# Fitting a minibinder to a bacterial arylsulfatase

The binder covers a stretch of a bacterial arylsulfatase where loops rich in nonpolar residues run alongside a short helix bearing two tryptophans. It is a 92-residue minibinder that lays two helices across this surface. All structures and binding outcomes here come from computation, and none has been measured.

Target sequence: MAVLKIISETGMFHSACCCTYSEPSTESWYGFLPAVHRRPVSKGKVDFADRSDKINHYITFEVNEGRLKKAVKATVAEYAEKDYILMVSDCVSFSADLARRCRLKVPRVNMTPYGFIEVLSWWNDYIKYE

Starting binder: SLKKRIEALLKHMKEELLYEVKEFIEDKKKNDDDGEISEFLVKIVKKKIKQYKQLLEELIKEFGGITASITITFEIDDDGSYELDFDFTLNN

Predicted complex (target, then binder):
Amino acid sequence: MAVLKIISETGMFHSACCCTYSEPSTESWYGFLPAVHRRPVSKGKVDFADRSDKINHYITFEVNEGRLKKAVKATVAEYAEKDYILMVSDCVSFSADLARRCRLKVPRVNMTPYGFIEVLSWWNDYIKYE
Amino acid sequence: SLKKRIEALLKHMKEELLYEVKEFIEDKKKNDDDGEISEFLVKIVKKKIKQYKQLLEELIKEFGGITASITITFEIDDDGSYELDFDFTLNN
Repeated sequence: MAVLKIISETGMFHSACCCTYSEPSTESWYGFLPAVHRRPVSKGKVDFADRSDKINHYITFEVNEGRLKKAVKATVAEYAEKDYILMVSDCVSFSADLARRCRLKVPRVNMTPYGFIEVLSWWNDYIKYE
Repeated sequence: SLKKRIEALLKHMKEELLYEVKEFIEDKKKNDDDGEISEFLVKIVKKKIKQYKQLLEELIKEFGGITASITITFEIDDDGSYELDFDFTLNN
């Protein structure tokens, strides 16, 4: 069993994901940011920073552990090659593609961080939503 | 209540969309590029507005008995000044 947490950050409208595994017990963070700090269009980079102190809004799902690992690997590989384009291919599109690979129902529209979590809460069974 | 949840969602989406538009405008001012970023911004914002309206109509349809009128308008002038209005009305 694994847990996928998808967050919206306080103060900055940013989305990130936290994957918690049980064998071994580990926790890893993933997100997508512009390589040039705060540029709305730049080369993108996958980010691994722990964002647990910045959570404003979040949702958690139980996910098969093997599926989550495969989803993370595929999403990171895809986004390592992508440009960052705010509103198009950004932090939320990363979170949405990861969630989709975990068989969650996701909107086809690139959402805002808060809006994405709300739609997930309406369309999916979750462990916790705050 | 469901109405409160929809209102909160729409208010947050408005705040987040305004933030994203502001980020593009500030980048343009910082880099002093002429019209190209503004045309790009306009295309992205208009596409997102159309997509948001379609998504919200789909979501509200699921809840029956509630109708929503959603208007999102965006205009930007040559000097980078802009208006983004996000209005909605929820009816039982």

Each variant adds mutations to the running best, initially the starting binder, and is compared with it. Mutations are always in the binder.

## The target helix and its neighboring loops

Does p.Leu9Met/p.Glu15Lys disrupt the binder's predicted association with the target?

Result: No, association is promoted, and this variant becomes the running best. Both positions lie in helix 1. Leu9 packs against target Gly115, Glu118 and Trp122, whereas flexible Met9 keeps only Glu118. Position 15 reverses charge but still just grazes target Phe13. Binder Arg5 gains a hydrogen bond to target Tyr129, and binder Leu55 loses target Trp123. These contacts do not clearly explain the gain.

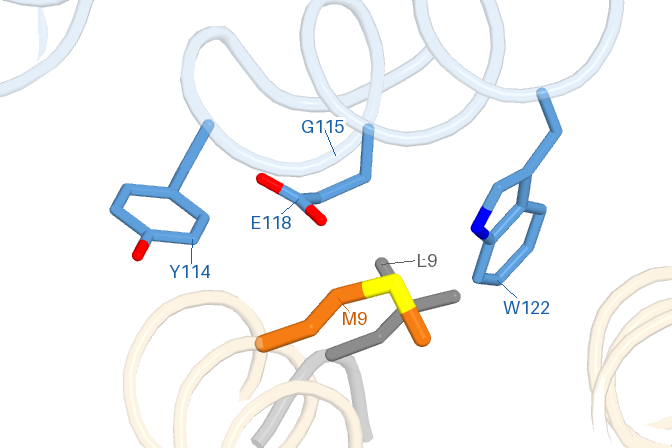
Binder p.Leu9Met beside target Tyr114, Gly115, Glu118 and Trp122, with the old side chain gray, the new one orange and target residues blue. Dashes in these pictures mark polar contacts in a single prediction; the text goes by what most predictions agree on, which may be fewer bonds.

Is p.Arg5Glu/p.Phe24Leu/p.Phe40Ile a predicted upgrade over the running best?

Result: No, it's a large downgrade, with no reliable binding arrangement. In helix 1, Arg5 normally forms a salt bridge with target Glu118, and Phe24 covers target Pro40, Val41, Leu86 and Met87. Phe40, in helix 2, meets target Ile85. Putting an acid near Glu118 and removing two aromatic rings could each do harm.

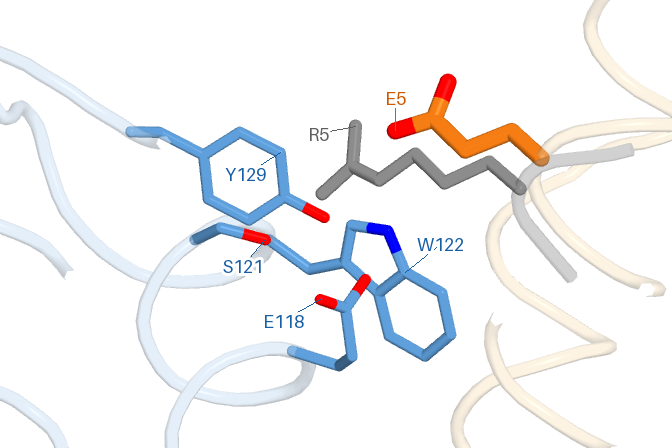
Binder p.Arg5Glu, overlaid on the earlier pose, with target Glu118, Ser121, Trp122 and Tyr129.

What is the predicted binding consequence of p.Lys48Arg?

Result: None. Lys48, in helix 2, hydrogen-bonds to the backbone of target Met87 and Asn110. Arginine keeps the bond and packing with Met87 but loses Asn110. Either long, positive side chain seems to serve.

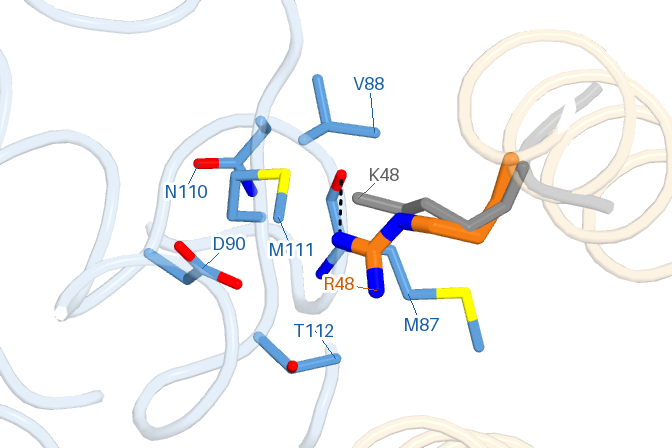
Binder p.Lys48Arg with target Met87, Val88, Asp90, Asn110, Met111 and Thr112.

## The loops around target Pro40, Met87 and Thr112

I'm curious: is the target predicted to be held more firmly with p.Asp27Thr/p.Ile44Phe?

Result: No, much less firmly. In helix 1, neutral Thr27 still touches target Arg39 and Pro40 but cannot form aspartate's salt bridge with Arg39. In helix 2, Ile44 packs on target Met87 and Val88, while bulkier Phe44 meets only Val88. Lost charge pairing, poorer fit or both may be responsible.

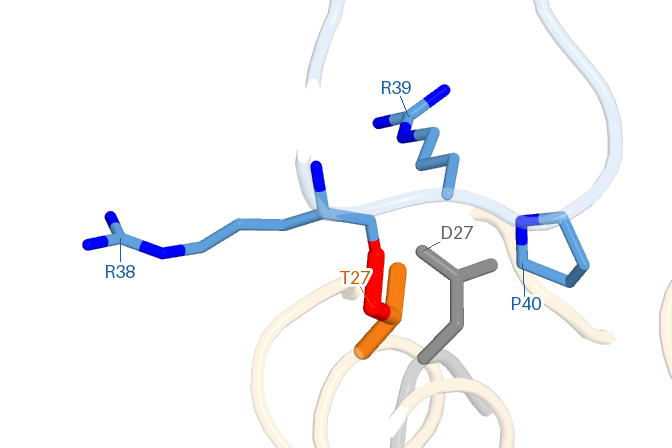
Binder p.Asp27Thr with target Arg38, Arg39 and Pro40.

Is the binder predicted to bind better with p.Glu23Ile?

Result: Yes, better, and this becomes the running best. Position 23, in helix 1, trades a salt bridge with target Arg38 for packing against target Pro40 and Leu86. Covering this nonpolar patch apparently outweighs a charge pair that must compete with water.

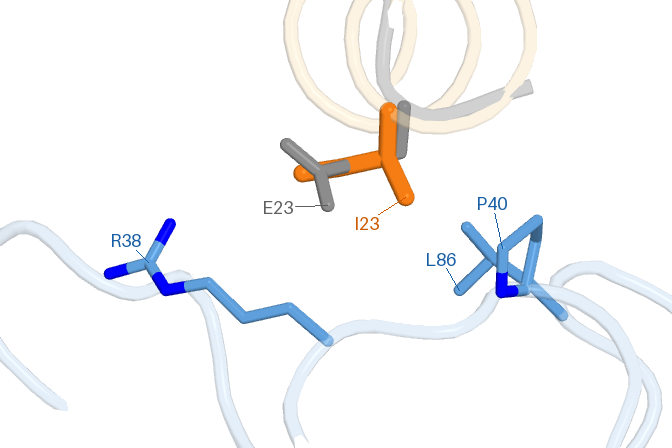
Binder p.Glu23Ile with target Arg38, Pro40 and Leu86.

Does p.Glu20Phe disrupt the predicted association?

Result: No, association is essentially unaffected. Glu20, in helix 1, rests on target Leu86 and Met87, near the like charge of target Asp90. Phenylalanine removes that charge and also reaches target Phe13, Thr112 and Pro113. Binder Tyr52, however, loses its hydrogen bond to the Thr112 backbone, so gains and losses may cancel.

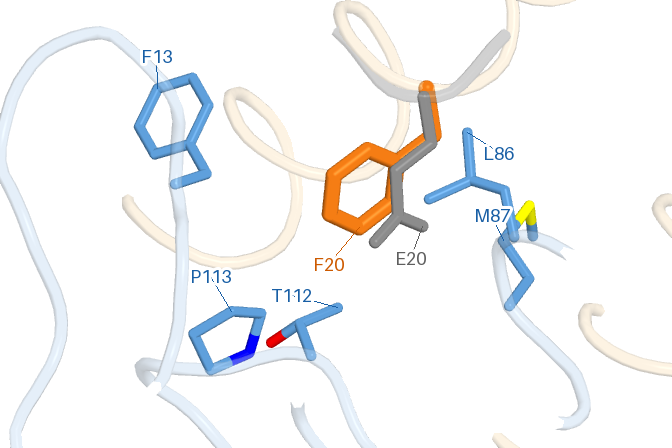
Binder p.Glu20Phe with target Phe13, Leu86, Met87, Thr112 and Pro113.

Is p.Glu16Asp an upgrade for predicted binding?

Result: No, it's a large downgrade. From helix 1, Glu16 hydrogen-bonds to target Thr112 and the backbone of target Tyr114. Aspartate, one carbon shorter, keeps Thr112 but loses Pro113 and Tyr114. Binder Tyr52 also loses its hydrogen bonds to the target backbone nearby. With charge unchanged, reach is the likely issue.

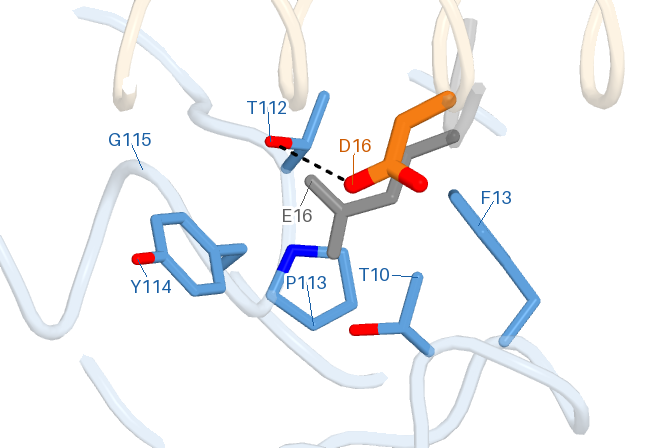
Binder p.Glu16Asp with target Thr10, Phe13, Thr112, Pro113, Tyr114 and Gly115.

What verdict describes the predicted binding consequence of p.Asn31His/p.Phe40Met?

Result: None. Asn31, in helix 1, only brushes target Arg39, as Phe40 in helix 2 does target Val41 and Ile85. Histidine and methionine pack more steadily against those same partners, but this edge of the interface seems to offer little reward.

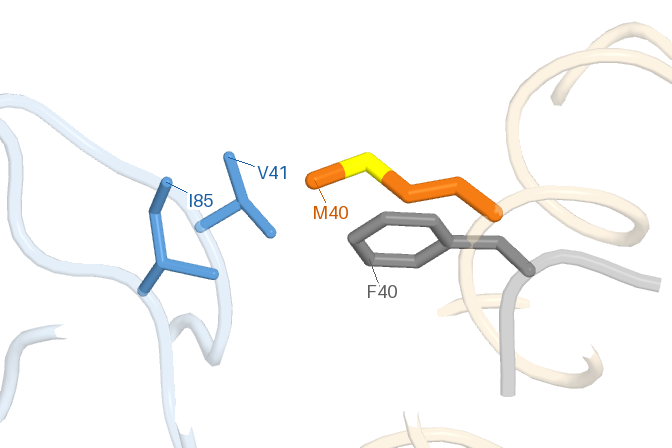
Binder p.Phe40Met with target Val41 and Ile85.

I'd appreciate your insight: does p.Leu17Ala leave the target bound more firmly in the prediction?

Result: No, less firmly. Leu17, in helix 1, makes only glancing contact with target Met87, and alanine has no lasting target contact. Binder Phe24 also slips off Met87, suggesting that leucine's bulk supports the surrounding packing.

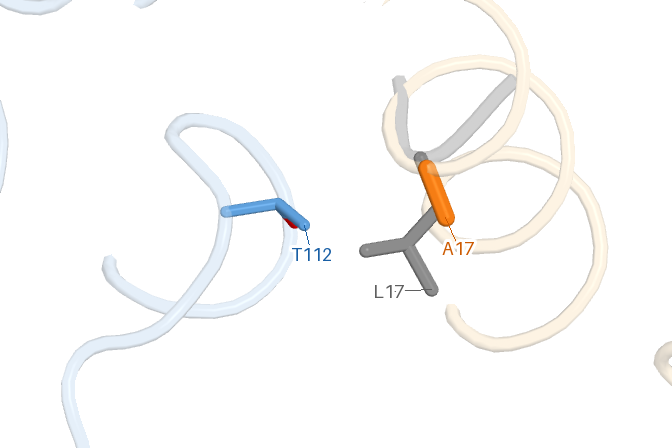
Binder p.Leu17Ala with target Thr112.

## The loop around target Met111 and the tryptophan pair

Is binding predicted to be better with p.Lys48Val/p.Phe63Met?

Result: No, much worse. Both positions lie in helix 2. Val48 still packs on target Met87, but its hydrocarbon side chain cannot make lysine's hydrogen bonds to Met87 and Asn110. Met63 extends phenylalanine's contact with target Trp122 to Val119 and Trp123, and its backbone hydrogen-bonds to Trp122. The lost lysine bonds are a plausible cause, though neither mutation is tested alone.

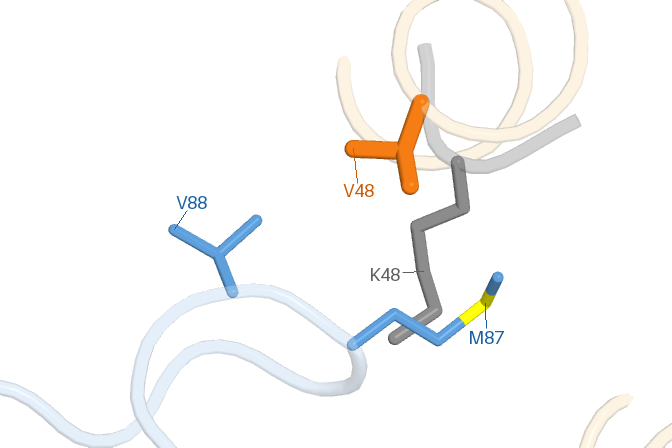
Binder p.Lys48Val, with the old binder overlaid on the new pose, beside target Met87 and Val88.

Does p.His12Gln/p.Ile23Gln/p.Leu59Ser disrupt the predicted association?

Result: No, association is promoted, and all three mutations enter the running best. In helix 1, Gln12 keeps histidine's contact with target Tyr114, while Gln23 keeps target Leu86 but loses Pro40. In helix 2, small Ser59 retains target Trp122 and gives up Val119 and Trp123. Meanwhile binder Met9 gains target Tyr114, and binder Ile60 reaches Trp122. The helices may settle differently, but no single mutation can be credited.

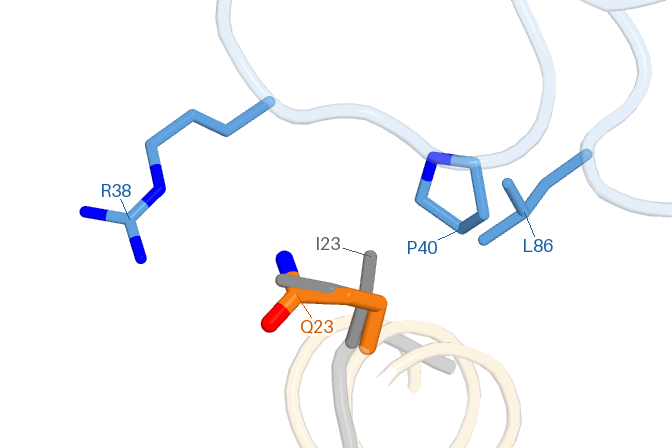
Binder p.Ile23Gln with target Arg38, Pro40 and Leu86.

Is p.Ile49Phe/p.Leu55Phe a predicted upgrade over the running best?

Result: No, it's a large downgrade, and the binder's placement becomes uncertain. In helix 2, Leu55 packs against target Val109, Met111 and Trp123, while Ile49 makes no consistent target contact. The larger rings might crowd the interface or the binder's own fold.

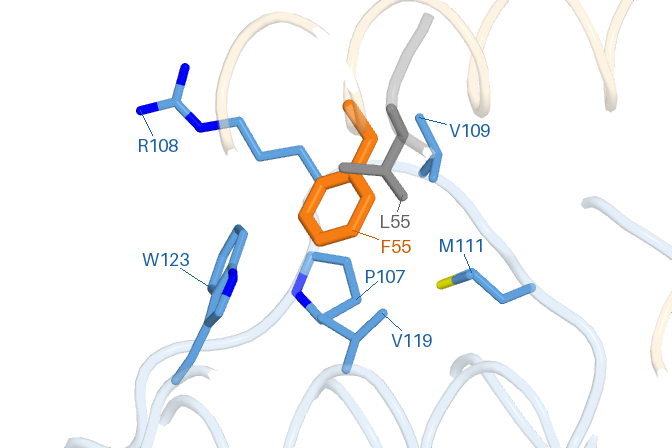
Binder p.Leu55Phe with target Pro107, Arg108, Val109, Met111, Val119 and Trp123.

What is the predicted binding consequence of p.Glu20Val/p.Leu55Phe?

Result: None. Val20, in helix 1, sheds the charge near target Asp90 and adds contact with target Phe13. Phe55 keeps leucine's partners and adds target Pro107 and Val119, although binder Gln23 and Phe24 lose some packing. A ring can evidently fit at 55, which casts suspicion on Phe49, or the pairing, in the previous variant.

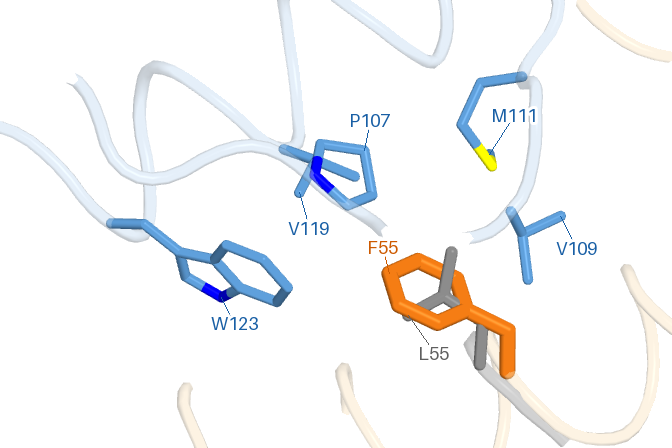
Binder p.Leu55Phe with target Pro107, Val109, Met111, Val119 and Trp123.

I'm curious whether p.Phe63Tyr helps: is the target predicted to be bound more firmly?

Result: No, far less firmly, and no dependable complex emerges. Phe63, in helix 2, lies against target Trp122. Tyrosine adds only a hydroxyl, which may lack room or a hydrogen-bonding partner there, though there is no trustworthy structure to check.

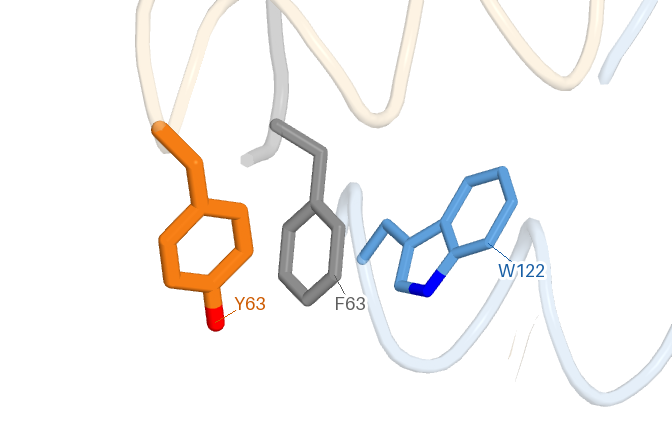
Binder p.Phe63Tyr, overlaid on the earlier pose, with target Trp122.

Is the binder predicted to bind better with p.Ser38Ile/p.Leu55Phe/p.Phe86Trp?

Result: No, worse. Phe55 again adds target Pro107 and Val119. Binder positions 38, in a loop, and 86, in a strand, have no steady target contact before or after. Yet binder Met9, Tyr19 and Glu20 lose target Tyr114, Phe13 and Met87, respectively. The bulkier residues away from the interface may act through the fold.

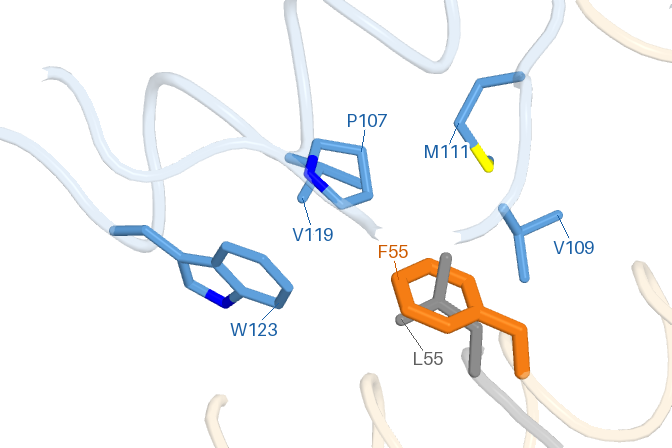
Binder p.Leu55Phe with target Pro107, Val109, Met111, Val119 and Trp123.

Does p.Glu16Asp/p.Leu55Gln disrupt the predicted association?

Result: Yes, association is severely disrupted, leaving no credible docked arrangement. Shortening Glu16, which bonds to target Thr112 and Tyr114, is already costly alone. Gln55 also puts a polar amide where leucine meets nonpolar target Val109, Met111 and Trp123, but its share of the loss is unknown.

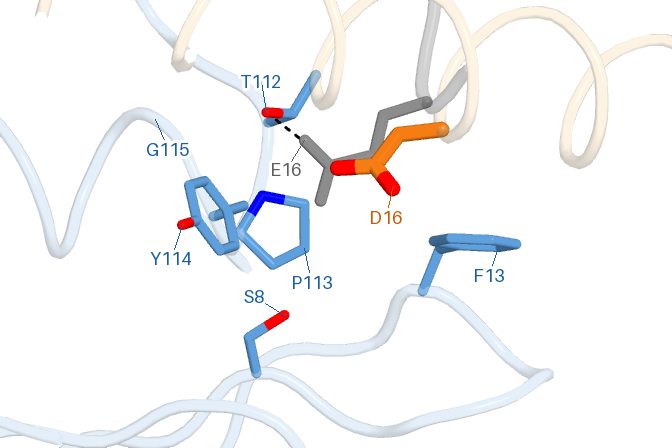
Binder p.Glu16Asp with target Ser8, Phe13, Thr112, Pro113, Tyr114 and Gly115.

Is p.Tyr52Gln an upgrade for predicted binding?

Result: No, it's a sideways move. Tyr52, in helix 2, packs on target Val109, Met111 and Thr112 and hydrogen-bonds to the backbone of Asn110 and Thr112. Glutamine keeps only the Asn110 bond and Met111 packing, and binder Lys48 loses its bonds to the target backbone. The contacts do not explain why this costs so little.

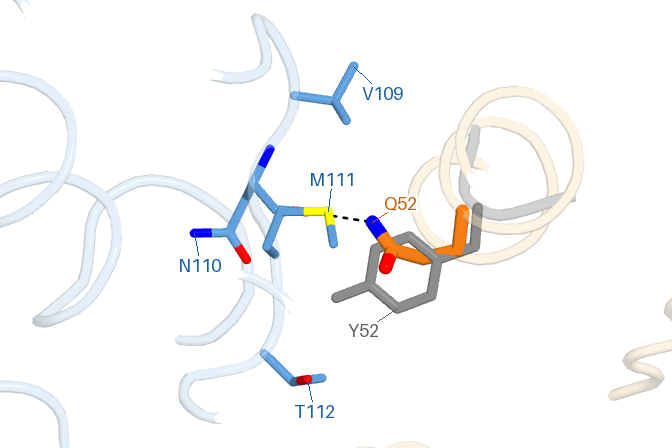
Binder p.Tyr52Gln with target Val109, Asn110, Met111 and Thr112.

## What this surface wants from a binder

The overall best design carries p.Leu9Met/p.His12Gln/p.Glu15Lys/p.Glu23Gln/p.Leu59Ser. It is predicted to bind far better than the starting binder, with a confidently modelled interface.

Final binder: SLKKRIEAMLKQMKKELLYEVKQFIEDKKKNDDDGEISEFLVKIVKKKIKQYKQLLEESIKEFGGITASITITFEIDDDGSYELDFDFTLNN

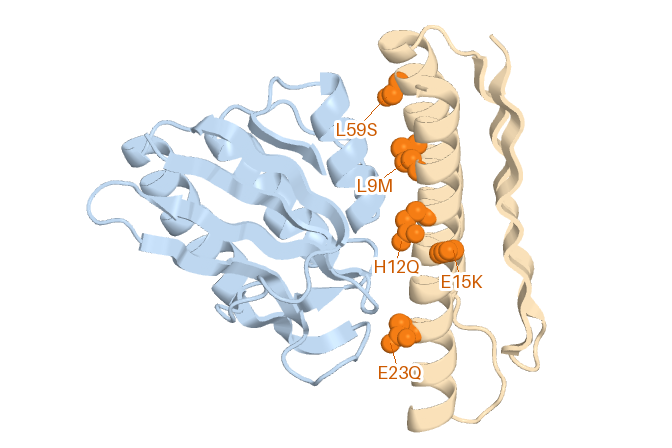
The final complex, with the target pale blue, the binder pale orange and side chains that differ from the start as orange spheres.

The clearest preferences in the predictions are for glutamate at binder position 16, long enough to reach the target Tyr114 backbone, phenylalanine over tyrosine at 63 against target Trp122, and leucine over alanine at 17. At 23, they favor an uncharged side chain on target Leu86 over a salt bridge to target Arg38. Lysine or arginine suits 48, beside target Met87.

Less certainly, because these positions change only in combination, the predictions favor keeping binder Arg5 and Asp27 opposite target Glu118 and Arg39, and nonpolar Phe24, Ile44 and Leu55 against the target loops. Met9, Gln12, Lys15 and Ser59 likewise have support only as members of groups. Positions 20, 31, 40 and 52 tolerate some change without gain.

The predictions argue against shortening Glu16, trimming Leu17 or adding a hydroxyl to Phe63, and suggest caution with extra bulk away from the interface. Broader contact with this target does not by itself improve predicted binding.